A tryptophan on one of the target's helices sits amid the binding site, with leucine and phenylalanine side chains nearby and an arginine and several glutamines supplying polar groups. The target is an Activator of Hsp90 ATPase homologue 1/2-like C-terminal domain-containing protein from Planctomycetota, and the binder is a nanobody.

Target sequence: MKEVRGPVGFSTEIWIGAPLPRVWQLATKGAWLDQFFTTATSGNLDAPGRVRLSWGDIQEEVEVLSSAWEKKTVFRWVAYQLKYATRVTFALKAKPGMTLFSISESGWKRDAAGVESSLHHAIGWTHFLAQLKAFAQFGVQLRG

Starting binder: EVQLVESGGGLVQAGGSLRLSCVASGIIIRNRYMAWYRQPPGNERDWVATIFYKHLVYADSVKGRFTVSRDNAKNTLYLQMNSLEPEDTATYYCWDADTNIWGQGTLVTVSS

Predicted starting complex, target first:
Amino acid sequence: MKEVRGPVGFSTEIWIGAPLPRVWQLATKGAWLDQFFTTATSGNLDAPGRVRLSWGDIQEEVEVLSSAWEKKTVFRWVAYQLKYATRVTFALKAKPGMTLFSISESGWKRDAAGVESSLHHAIGWTHFLAQLKAFAQFGVQLRG
Amino acid sequence: EVQLVESGGGLVQAGGSLRLSCVASGIIIRNRYMAWYRQPPGNERDWVATIFYKHLVYADSVKGRFTVSRDNAKNTLYLQMNSLEPEDTATYYCWDADTNIWGQGTLVTVSS
């Protein structure tokens, strides 16, 4: 059996029945992330810089590497239970009244710890997409 | 032909209050993501406050002093500004995210 080379990653996405400018604001502005995703956010994901995401006592430091307005934001953070960073990409595409919101993450080593961490993140980002869809379309906070 | 028209700006002494209005036509504002921004003289446009469904969010610099609200029957967005400071001097703009339409702005000048 040939060995699969390269880092582990995933991609997941959801169609959101809301216009792209709305979805961009909700997914990148920290004041909005605090309404449906985090309990506190120290900044915004729409410009390069450091942002702290908090869920109660749990805090994650994020470094936004680049952001293209209403198209894409790329950031890195230390992966769950690991000592190295992975790269996350939010990507948005539009059609009338609808937004395709895609999240990809890569950079895990192909070992047991890396694979386990990647699965944990895939589940977490899929939950984020569901929360974002509900909030963007209906103003409903699924968490709480 | 979506239009947003701001009004209510003017000259006010520090510590005073003003209410800005943004009348919308061509859209029904209920539940929409709508925001107030401001542009101080010689500076970039800064976010002030947003309303979306029942949710209200504010820039740190205006929390506790400004309140955003809307009257669906009048299709009008409001910004109530209390305890005004000279640094609040700016042209205030109404914005609708879904259409990416801006109003023409209304000037607020706060004298010391």

All structures and outcomes here come from computation, not experiment. Numbering is sequential along each chain and follows no antibody scheme. Every edit is made to the incumbent, the best binder so far.

## Variant 1: Tyr53Ser, Asp98Phe

Binder Tyr53, in CDR2, lies against target Phe138 and Gly139 and hydrogen-bonds to the Gln137 backbone. Binder Asp98, in CDR3, touches target Pro19 and forms a salt bridge with Arg22. The prediction is a large regression from the incumbent. No reliable pose emerges; losing the ring, the charge or both may be responsible.

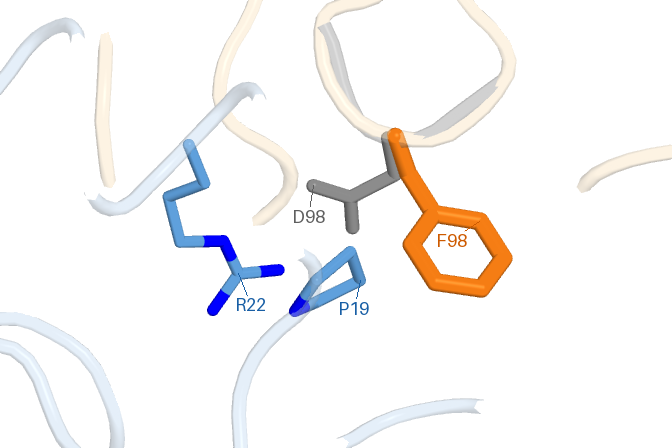
Asp98Phe overlaid on the incumbent's pose, with the old side chain gray, the new one orange, and target Pro19 and Arg22 blue. Dashes in these pictures mark polar contacts in a single prediction; the text goes by what most predictions agree on, which may be fewer bonds.

## Variant 2: Phe52Asp, His55Gln, Ala97Glu

In CDR2, Phe52 nestles among target Arg22, Leu26, Trp32, Phe135 and Ala136, while binder His55 meets target Trp32, Phe135, Gly139 and Gln141. In CDR3, Ala97 grazes target Pro21 and Arg22. After these edits, the binder is predicted to bind far more loosely. Its placement is uncertain, but burying a carboxylate in a largely nonpolar pocket is probably costly.

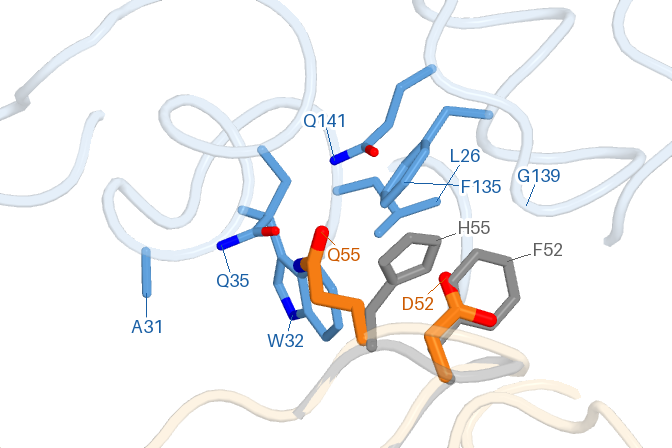
His55Gln and Phe52Asp overlaid near target Leu26, Trp32 and Phe135.

## Variant 3: Phe52Tyr, Trp95Leu, Asp98Trp

Binder Phe52 occupies that pocket, Trp95 in CDR3 rests on target Gln25, and binder Asp98 pairs with target Arg22. This form is expected to grip the target much less tightly. With no dependable pose, a buried hydroxyl, reduced packing and the missing salt bridge are all possible causes.

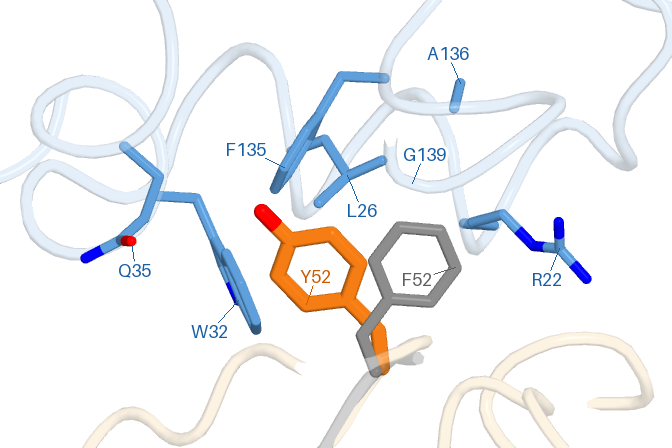
Phe52Tyr overlaid among target Leu26, Trp32 and Phe135.

## Variant 4: Phe52Tyr, Tyr53Ile, Ala97Gly

The edits replace the pocket phenylalanine, the ring against target Phe138, and the methyl group near target Pro21. The computed verdict: this variant binds much worse. Its contacts cannot be assigned. Binder Asp98 is retained, so keeping that charge appears insufficient.

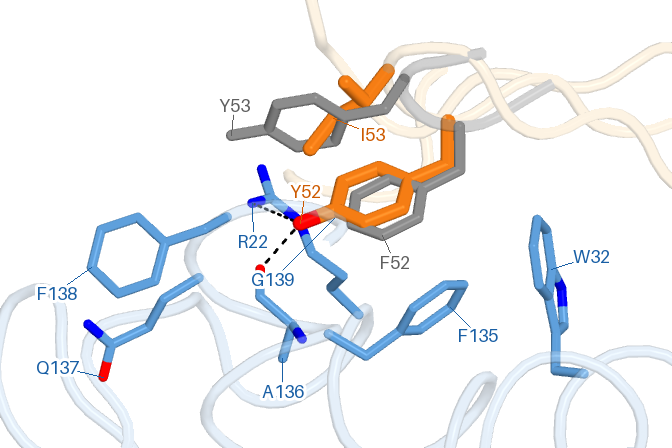
Phe52Tyr and Tyr53Ile beside target Trp32, Phe135 and Phe138.

## Variant 5: Phe52Asp, Asp98Pro

Both original residues engage target Arg22, one by packing and the other by charge. Against the incumbent, this is a large predicted regression, with no trustworthy pose. An aspartate in the pocket seems a poor substitute for either interaction, and proline may also distort CDR3.

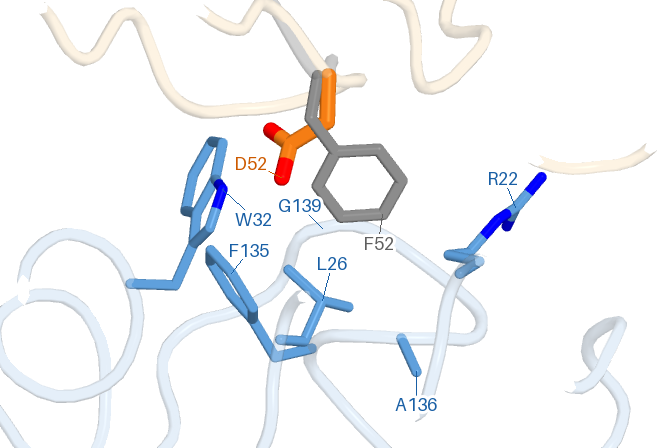
Phe52Asp overlaid near target Arg22, Leu26 and Trp32.

## Variant 6: Arg32Asn, Phe52His, Val57Ala

Binder Arg32, in CDR1, has no lasting target contact. In CDR2, Phe52 fills the pocket and Val57 touches target Ala31, Trp32 and Gln35. After the edits, modelled binding is far looser. The pose is unresolved, though weaker nonpolar packing around target Trp32 is a plausible cause.

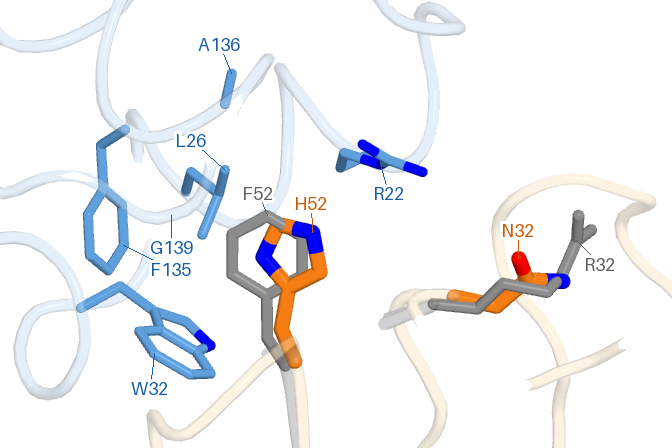
Phe52His and Arg32Asn overlaid, with target Arg22, Trp32 and Phe135.

## Variant 7: Phe52Leu, Trp95Gln

Two binder aromatics change, one from the pocket and one from against target Gln25. This form is predicted to hold the target much less tightly, and it cannot be placed reliably. Leucine is nonpolar, so the pocket may need a flat ring as well, although Trp95Gln could also account for the loss.

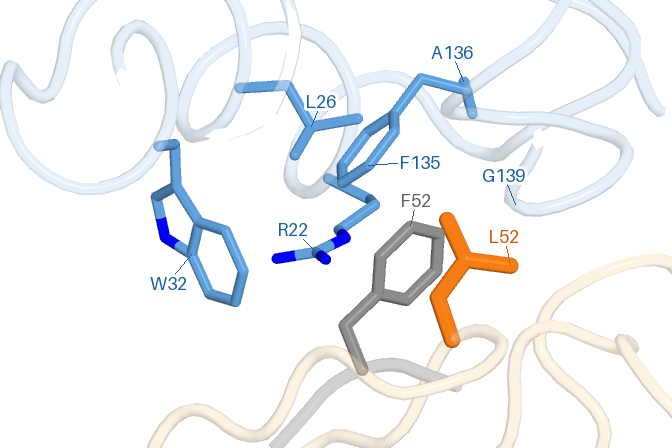
Phe52Leu among target Leu26, Trp32 and Phe135.

## Variant 8: Phe52His

Only the binder ring lying among target Leu26, Trp32 and Phe135 changes. The upshot is much worse predicted binding. No credible pose results, and here a single edit is responsible. Histidine is aromatic but smaller and more polar, which suggests that the pocket needs phenylalanine's size and nonpolar character.

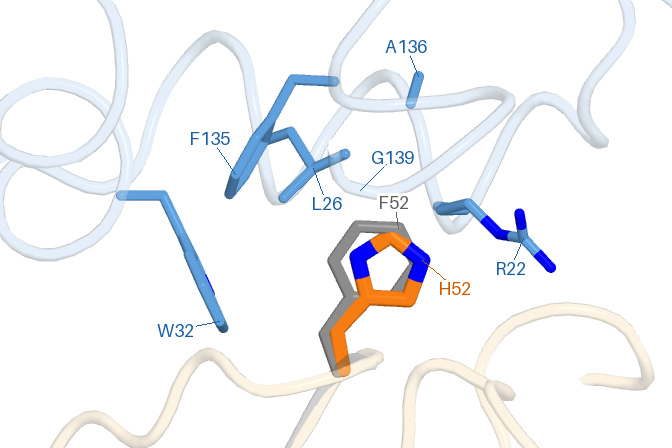
Phe52His overlaid among target Leu26, Trp32, Phe135 and Ala136.

## Variant 9: His55Phe

Binder His55 contacts target Trp32, Phe135, Gly139 and Gln141, and hydrogen-bonds to the Gly139 backbone. The edit is a predicted improvement on the incumbent and is carried forward. Phe55 keeps those neighbours without the hydrogen bond, while binder Val57 loses touch with target Gln35. A larger, less polar ring probably suits the target's aromatics enough to outweigh these losses.

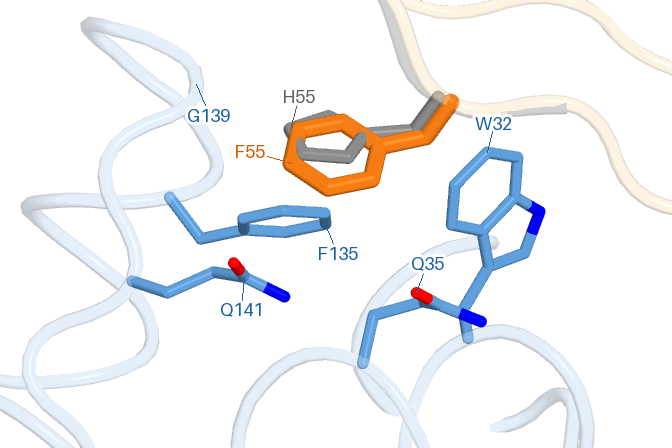
His55Phe beside target Trp32, Phe135, Gly139 and Gln141.

## Variant 10: Tyr33Asp, Phe52Ala

Tyr33, in CDR1, lies against target Arg22, Gln25, Leu26 and Trp32, hydrogen-bonding to Gln25 and Trp32. Binder Phe52 fills the adjoining pocket. After both edits, binding is expected to be far looser. No clear pose forms, plausibly because removing both rings strips much of the packing from target Trp32.

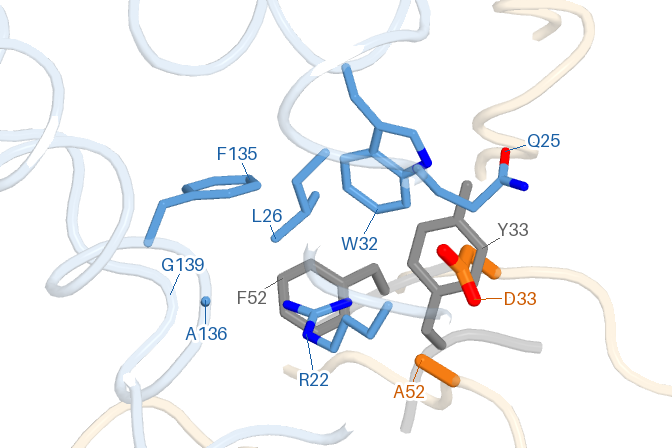
Tyr33Asp and Phe52Ala near target Gln25, Leu26 and Trp32.

## Variant 11: Tyr33Val, Tyr53Gln, Asp98Gly

The outgoing residues engage target Trp32, Phe138 and Arg22, respectively. This form has a much weaker computed grip and no settled placement. Binder Phe52 and Phe55 remain, so they apparently cannot hold the interface without support.

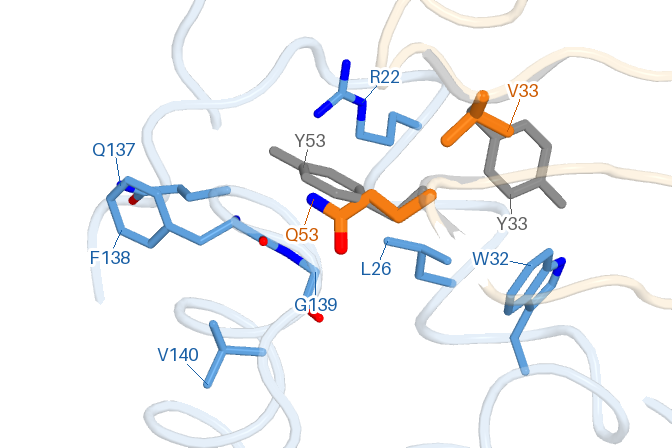
Tyr33Val and Tyr53Gln overlaid near target Arg22, Trp32 and Phe138.

## Variant 12: Phe55Tyr, Asp98Gly

Binder Phe55 leans on target Trp32 and Phe135, and binder Asp98 supplies the salt bridge. The modelled verdict: this variant binds much worse. Tyr55 keeps the packing and adds a hydrogen bond to the target Gly139 backbone, but Gly98 only brushes target Pro19. Binder Ala97 now meets target Arg22, while binder Trp95 leaves target Gln25. The lost salt bridge is the likelier cause, though a cost from the new hydroxyl cannot be excluded.

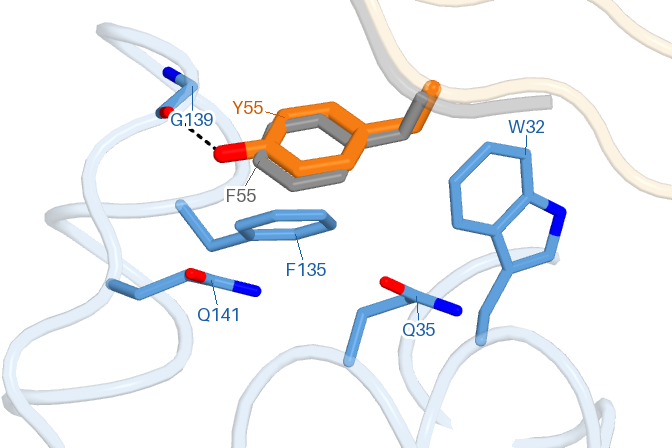
Phe55Tyr beside target Trp32, Phe135 and Gly139.

## Variant 13: Tyr53Arg

Binder Tyr53 covers target Phe138 and Gly139 and bonds to the Gln137 backbone. The edit is a predicted regression from the incumbent. Arg53 preserves the hydrogen bond and the Phe138 contact but loses Gly139. A flexible, charged chain probably covers this patch less well than a ring.

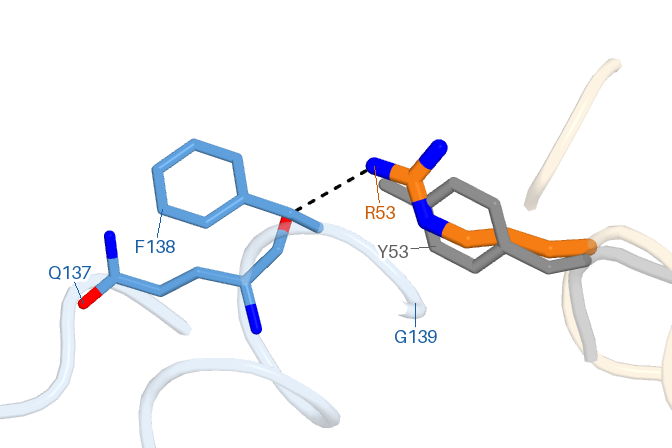
Tyr53Arg beside target Gln137, Phe138 and Gly139.

## Variant 14: Tyr53Phe, Thr99Asn

The same tyrosine on target Phe138 and Gly139 changes alongside Thr99, a CDR3 residue with no persistent target contact. After these edits, the binder is predicted to bind more tightly, and both are kept. Phe53 retains the packing without the hydrogen bond, Asn99 makes no stable contact, and framework Trp47 picks up target Lys29. The ring seems to matter more than the hydrogen bond, although neither edit is tested alone.

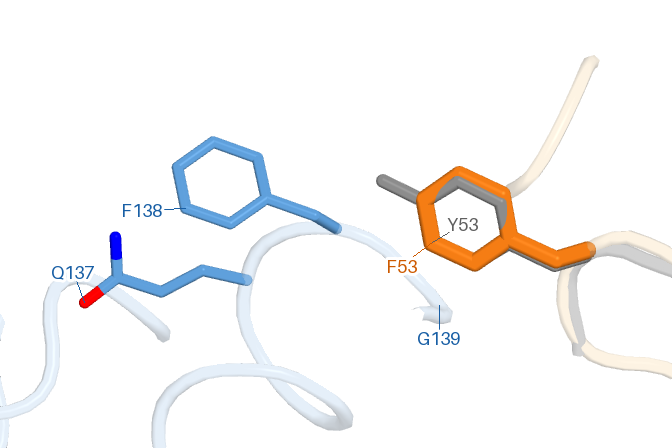
Tyr53Phe beside target Gln137, Phe138 and Gly139.

## Variant 15: Tyr33Leu, Leu56Thr, Ala97Ile

Binder Tyr33 hydrogen-bonds to target Gln25 and Trp32 and also touches Arg22 and Leu26. Leu56, in CDR2, has no consistent contact, and binder Ala97 skims target Pro21. This form is expected to grip more tightly and becomes the incumbent.

Leu33 still meets target Arg22, Gln25 and Trp32, giving up Leu26 and the hydrogen bonds. Ile97 settles against target Pro21 and Gln25, while Thr56 stays unengaged. Binder Asp98 adds packing against target Arg22, and binder Trp47 and Trp95 lose their contacts with target Lys29 and Gln25. Isoleucine's added bulk may offset the losses, but the three edits cannot be separated.

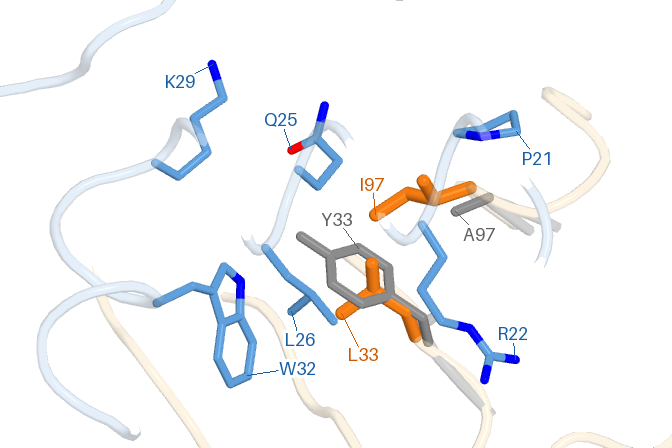
Tyr33Leu and Ala97Ile beside target Pro21, Arg22, Gln25 and Trp32.

## What the target wants

The best design overall is variant 15, which carries Tyr33Leu, Tyr53Phe, His55Phe, Leu56Thr, Ala97Ile and Thr99Asn. Its interface is confidently modelled, and its predicted binding is far better than that of the start.

Final binder: EVQLVESGGGLVQAGGSLRLSCVASGIIIRNRLMAWYRQPPGNERDWVATIFFKFTVYADSVKGRFTVSRDNAKNTLYLQMNSLEPEDTATYYCWDIDNNIWGQGTLVTVSS

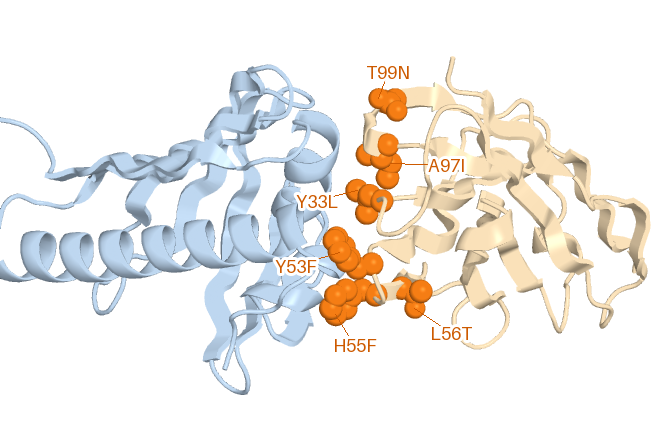
The final complex, with the target pale blue, the binder pale orange and side chains that differ from the start as orange spheres.

The predictions favor nonpolar packing around target Trp32, supplied by binder Leu33, Phe52, Phe55 and Val57, with Thr50 alongside. Position 52 is best left as phenylalanine: every variant replacing it fares far worse, although only histidine is tested alone. Phenylalanine is also preferred to histidine at 55, and an aromatic ring to arginine at 53, over target Phe138 and Gly139.

In CDR3, the favored design keeps Asp98 paired with target Arg22 and places a branched nonpolar residue at 97, though both lessons rest on combined edits. The predictions argue against polar or charged residues at 52, removing the acid at 98 and, more tentatively, short side chains at 33. Hydrogen bonds from binder positions 33, 53 and 55 appear dispensable when the packing is largely preserved.